# Substitutions in a minibinder against a DUF4258 protein

The target is an archaeal DUF4258 domain-containing protein.

Target sequence: MIIVVIISEHAKEQLVKSGITENEVIEAIKNCEIIFEEIDPRFGTKKYSKLPLGTKSLIVVWFINKNNEEEVITAYWRRNRKWEK

Starting binder sequence: DAEKASVDDIIEVLEEILGNDDIDDIALISDVKIALKELEALEDGGFDSKFVKEVIKRVKASETKEEVRAIIRDFLKRLKAKVAAKKKKA

Predicted starting complex, target first:
Amino acid sequence: MIIVVIISEHAKEQLVKSGITENEVIEAIKNCEIIFEEIDPRFGTKKYSKLPLGTKSLIVVWFINKNNEEEVITAYWRRNRKWEK
Amino acid sequence: DAEKASVDDIIEVLEEILGNDDIDDIALISDVKIALKELEALEDGGFDSKFVKEVIKRVKASETKEEVRAIIRDFLKRLKAKVAAKKKKA
């Protein structure tokens, strides 16, 4: 099911600062593997999606909010790790 | 065929995270947690699992990247000493 992606003003500021586009974030959430999850009392299940982009990957941290929407907490660039695809 | 991580690989990852000045608090803490969970999953550490679990607990309790950086710098010093001691006895 396609879900609406919510990006707060705080998350948008971080995306601009890090040179991350909203399209890259949406692609990571909609089409890419979740590499890590954890239970967080504030967010329920925090999900970590990885979008590979050459020698680096975008990690997007997100959750399903109370309105059943995908909501972005933050995102960052990370070097690929040799044990990951 | 994917390579398996080593303890030395995890040390390099943690050092890269500490050197990243552009990362926000949530992102740094998240990436550290991922790296520490990879270290915890390695059977070939040869050291007390309490050692890794303790640092994970401290990182989970932290709210700022400066707190986590201090924790990880101390942890890396101790982890490197344990790795060096193992190599001497091998």
């Amino acid at each position: 099911m396609i879900i609406v992606v919510i990006i707060s003003e705080h998350a948008k500021e971080q995306l601009v600062k890090s040179g991350i586009t909203e399209n890259e974030v949406i692609e990571a959430i909609k089409n890419c593997e979740i590499i890590f999850e954890e239970i967080d009392p504030r967010f329920g299940t925090k999900k970590y999606s990885k979008l590979p982009l050459g020698t680096k990957s975008l990690i997007v941290v997100w959750f399903i909010n109370k309105n059943n929407e995908e909501e972005v907490i933050t995102a960052y660039w990370r070097r690929n790790r040799k044990w990951e695809k | 065929d994917a390579e398996k991580a080593s303890v030395d690989d995890i040390i390099e990852v943690l050092e890269e995270i500490l050197g990243n000045d552009d990362i926000d608090d949530i992102a740094l803490i998240s990436d550290v947690k991922i790296a520490l969970k990879e270290l915890e999953a390695l059977e070939d550490g040869g050291f007390d699992s309490k050692f890794v679990k303790e640092v994970i607990k401290r990182v989970k309790a932290s709210e700022t990247k400066e707190e986590v950086r201090a924790i990880i710098r101390d942890f890396l010093k101790r982890l490197k000493a344990k790795v060096a001691a193992k190599k001497k006895k091998a």

All structures here are predicted, and each outcome comes from comparing computed interface scores rather than from measurement.

## Design 1: E3->Q + D24->Y + K33->F + E38->L

This design is inferior by the score to its parent, the starting binder. Q3 gains a backbone hydrogen bond with target K82, and F33 reaches target F36. However, binder position 24 loses its hydrogen bond to target T74, and position 33 its salt bridge with target E38. The added hydrophobic surface may not repay these polar losses.

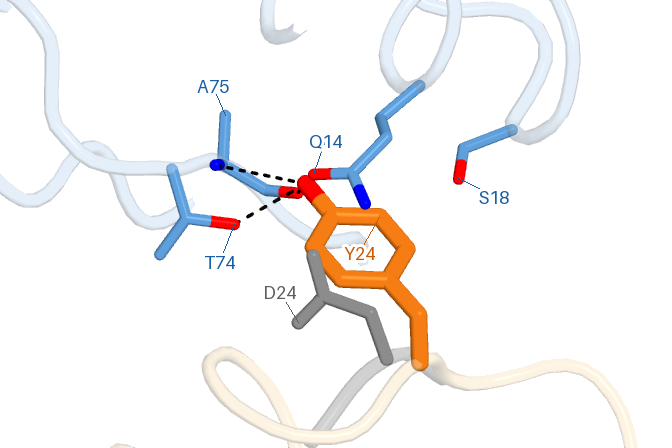
D24->Y beside target Q14 and T74, with the old side chain gray, the new one orange and target residues blue. Each close-up shows one of several predicted models, with close polar atoms joined by dashes; the description keeps to bonds found in a majority of the models.

## Design 2: E3->R + I17->F + D22->N

Predicted binding is far weaker. In the parent, E3 rests against target K82, while I17 and D22 only graze the target. The variant cannot be placed reliably, so its contacts offer no explanation.

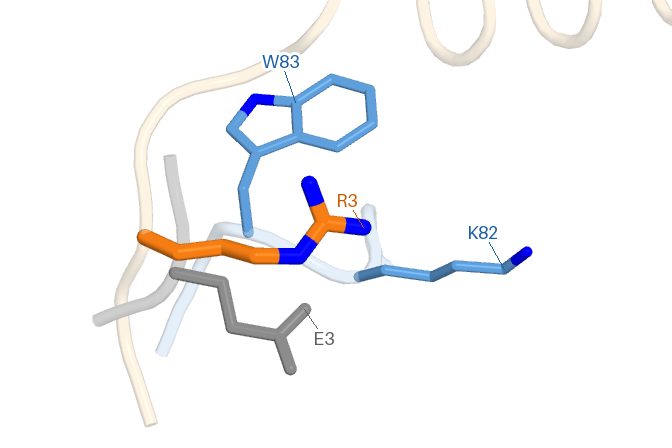
E3->R beside target K82 and W83.

## Design 3: E3->Y + D22->E + D24->E

The score is essentially unchanged, and the parent stays. Y3 adds packing against target W83, but the binder's hydrogen bonds to target T74 and Y48 disappear. Gains and losses plausibly cancel.

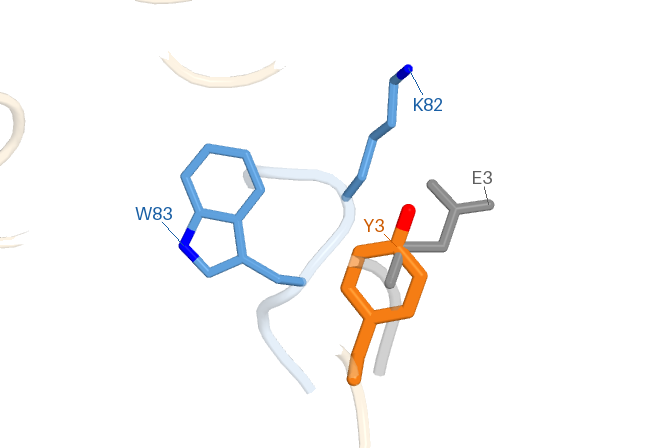
E3->Y beside target K82 and W83.

## Design 4: E3->S + E16->D + A27->L + E38->D

A large predicted loss results, with no dependable pose. The parent's small A27 lies against target Y76, where leucine may crowd the interface. Shortening binder E16 could also strain its salt bridge with target R79.

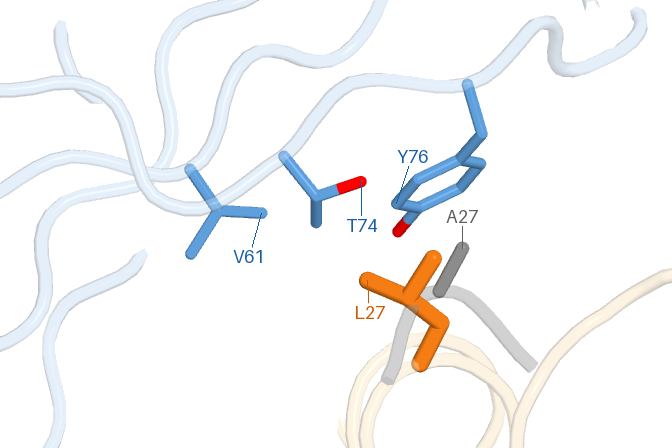
A27->L near target V61, T74 and Y76.

## Design 5: I17->Y + I26->D + S30->L

Predicted binding is weaker, and the binder's placement is uncertain. In the parent's second helix, I26 contacts target I73 and T74, and S30 hydrogen-bonds to target Y48. Charging the former and removing the latter's hydroxyl could each be costly.

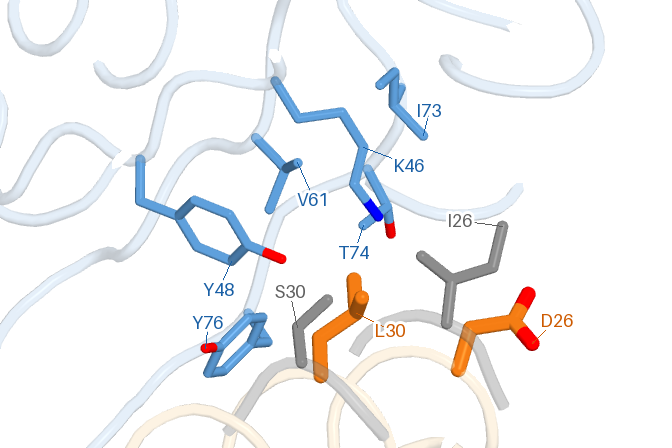
S30->L + I26->D near target Y48, I73 and T74.

## Design 6: D9->E + A27->V + K33->Y + I34->Y

The combination is inferior by the score. The parent's I34 fits against target F36 and Y48, and its K33 pairs with target E38. Tyrosines add bulk and remove that charge pairing, although without a reliable pose the cause remains conjecture.

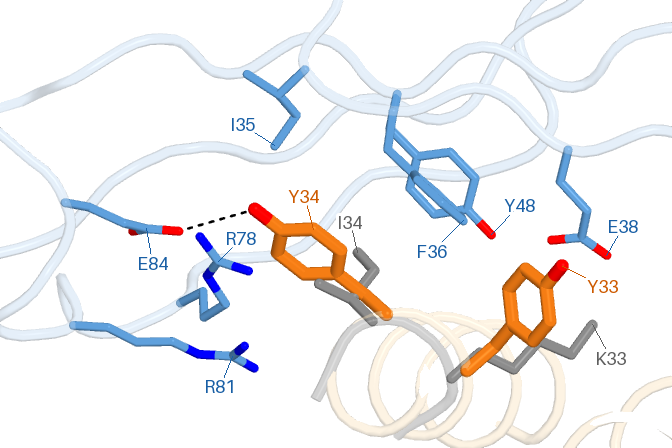
I34->Y + K33->Y near target F36, E38 and Y48.

## Design 7: E3->P + A27->R + I34->V

These substitutions bring a predicted loss and no trustworthy pose. Arginine may be too large beside target Y76, while valine offers target F36 and Y48 less surface than isoleucine does.

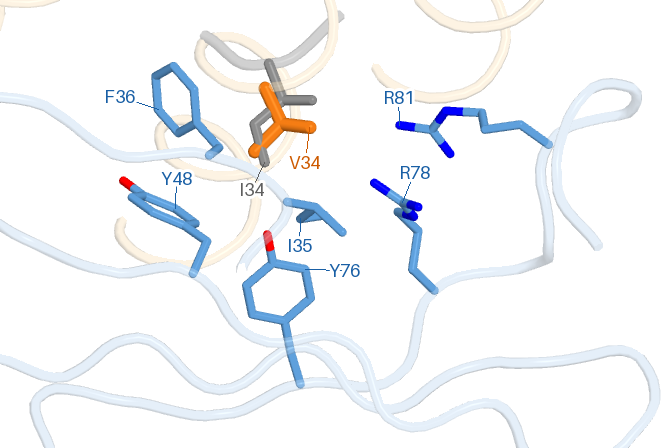
I34->V near target F36 and Y48.

## Design 8: I23->W + A27->I + K33->F + E38->L

Predicted binding is weaker than the parent's. I27 touches target Q14 and T74 as well as Y76, and F33 reaches target F36. Yet, as in design 1, the salt bridge to target E38, the hydrogen bond to target T74 and binder I10's contact with target W83 vanish. Larger hydrophobic side chains need not improve an interface.

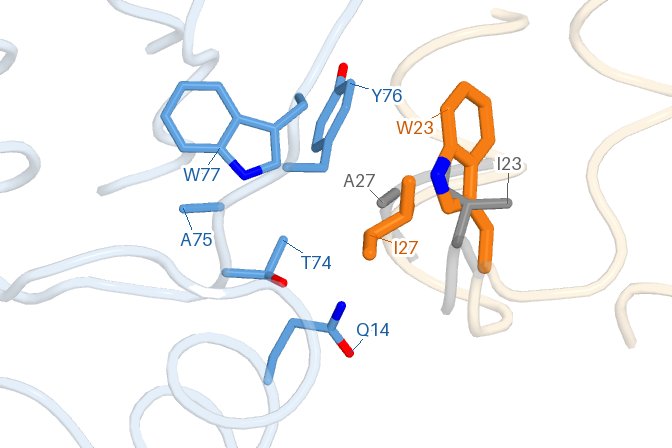
A27->I + I23->W near target Q14, T74 and Y76.

## Design 9: I23->M + D24->E + A27->L

By the score, this variant is far inferior, and its placement is unresolved. The replaced residues meet target Q14, T74 and Y76. Every enlargement of binder A27 accompanies a loss, suggesting limited room, though none is tested alone.

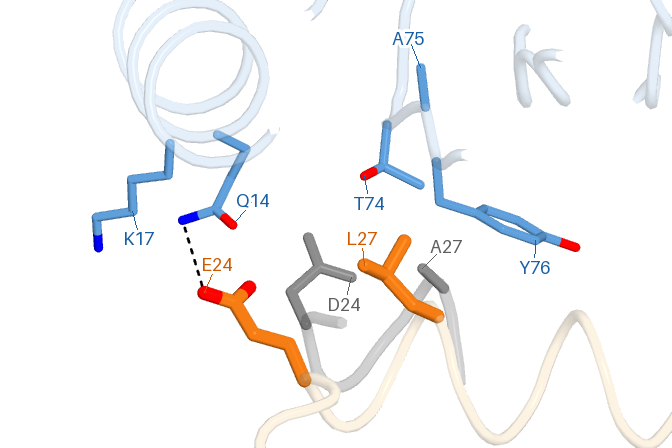
A27->L + D24->E near target Q14, T74 and Y76.

## Design 10: E3->R + D31->E

This pair gives a predicted gain and becomes the parent. E31, one methylene longer than aspartate, keeps the salt bridges with target R78 and R81, while adding packing against R78 and a hydrogen bond to target Y76. R3 lies against target W83, and their backbones hydrogen-bond. Elsewhere, binder E38 pairs with target R81, and binder E12 replaces D9 as the partner of target K82. Neither substitution can be credited separately.

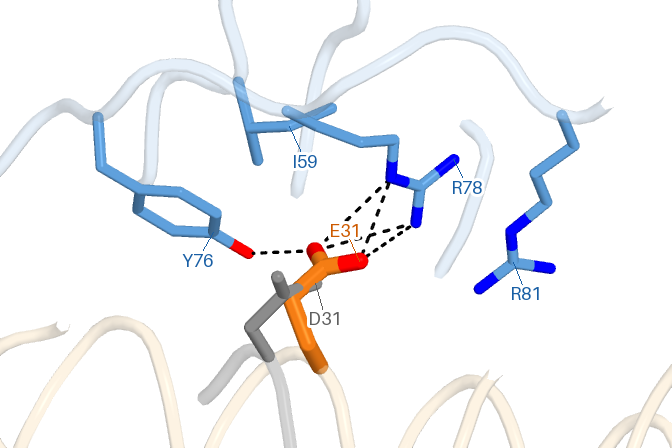
D31->E among target Y76, R78 and R81.

## Design 11: A2->N + K37->H

Predicted binding scarcely changes, so neither substitution is kept. H37 contacts target F36 as lysine does, and binder position 2 gives up only glancing contacts with the target's C-terminal tail.

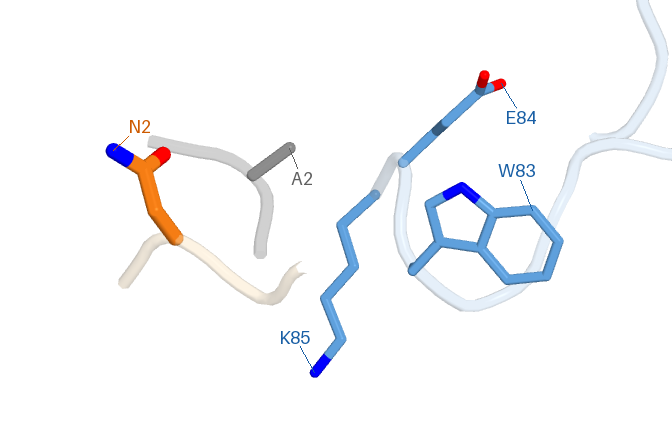
A2->N near target W83, E84 and K85.

## Design 12: D1->S + E12->D + E16->R

The design is about level with the parent, which is retained. D12 loses the salt bridge to target K82, and R16 puts a like charge beside target R79 in place of an opposite one. These first-helix salt bridges therefore appear dispensable here.

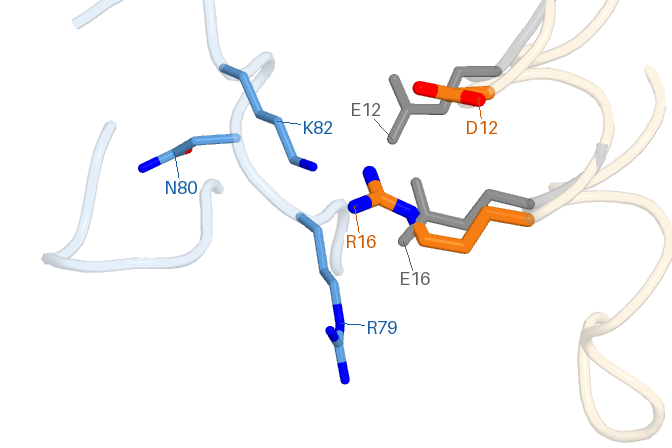
E16->R + E12->D near target R79 and K82.

## Design 13: R3->M + I26->M

The outcome is a predicted loss. M3 still touches target W83 but lacks the backbone hydrogen bond, whereas M26 preserves the contact with target T74. This points tentatively to binder position 3, whose side chain may influence how the loop lies.

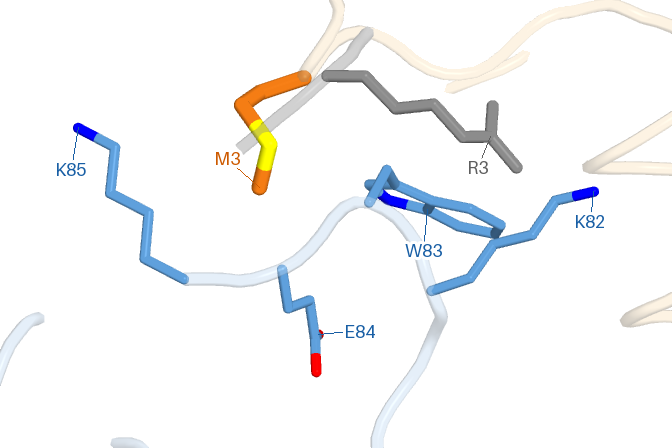
R3->M near target K82 and W83.

## Design 14: D1->S + I26->M + K37->H

Superior by the score, this design becomes the parent. M26 and H37 meet target T74 and F36, respectively, like their predecessors, and S1 makes no lasting contact, so the contacts do not explain the gain. Each substitution appears earlier in a neutral or losing combination, a reason for caution in judging one by its companions.

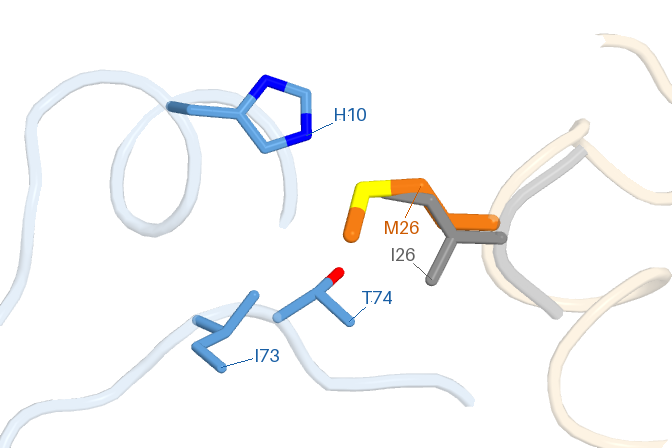
I26->M near target H10, I73 and T74.

## Design 15: E12->Y + E16->Q + E31->D

Predicted binding is much weaker. D31 keeps the salt bridge with target R81 but loses that with target R78 and the hydrogen bond to target Y76. Y12 gives up the pairing with target K82. Since design 12 tolerates changes at binder positions 12 and 16, the shorter reach at 31 is the likeliest cause.

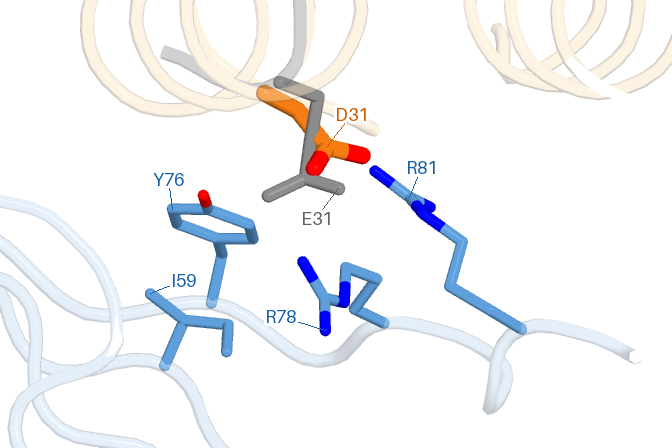
E31->D among target Y76, R78 and R81.

## Design 16: A2->N + A5->P + S6->T + I56->R

Predicted binding is stronger, and all four substitutions are kept. P5 retains alanine's contact with target W83 and may stiffen the loop. R56, in the third helix, brushes target F36, while N2 and T6 make little or no contact. Binder D9 regains its salt bridge with target K82, and binder K60 hydrogen-bonds to the backbone of target I39, so the benefit may be indirect.

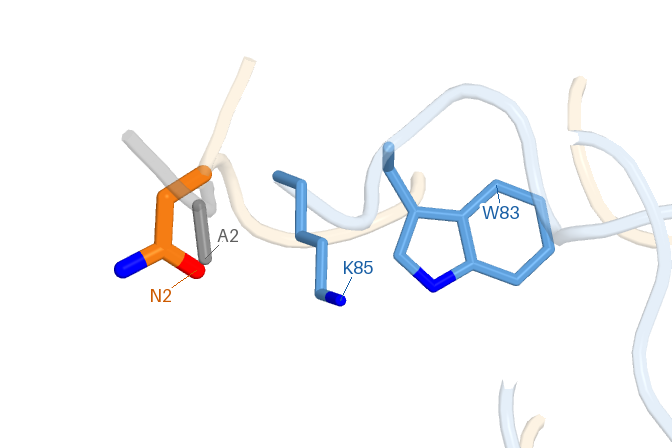
A2->N near target W83 and K85.

## What the target favors

Design 16 is the best overall and is far superior to the start by the score. It carries D1->S + A2->N + E3->R + A5->P + S6->T + I26->M + D31->E + K37->H + I56->R.

Final binder sequence: SNRKPTVDDIIEVLEEILGNDDIDDMALISEVKIALHELEALEDGGFDSKFVKEVRKRVKASETKEEVRAIIRDFLKRLKAKVAAKKKKA

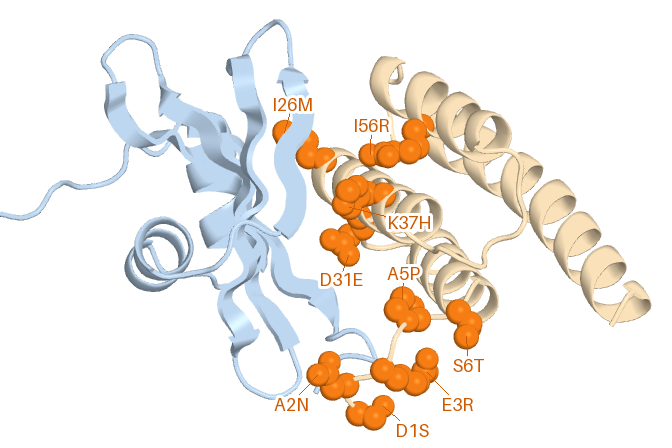
The final complex, with the target pale blue, the binder pale orange and side chains that differ from the start as orange spheres.

The predictions favor a second helix that fits closely against the target's strands. Glutamate at binder position 31 appears central, reaching target Y76, R78 and R81. Around it, small A27 and S30 lie against target Y76, hydrophobic M26 meets target I73 and T74, and I34 covers target F36 and Y48. Binder K33 and E38 supply opposite charges to target E38 and R81, respectively.

At the target's tail, the predictions favor surrounding W83 with binder R3, P5, D9, I10 and V13, with a backbone hydrogen bond from position 3. Acidic residues complement target K82, although binder E12 seems dispensable.

They disfavor combinations that enlarge binder position 27, shorten 31, put a charge at 26, replace I34 or trade K33 for an aromatic residue. Because the substitutions come in groups, each of these preferences remains an inference.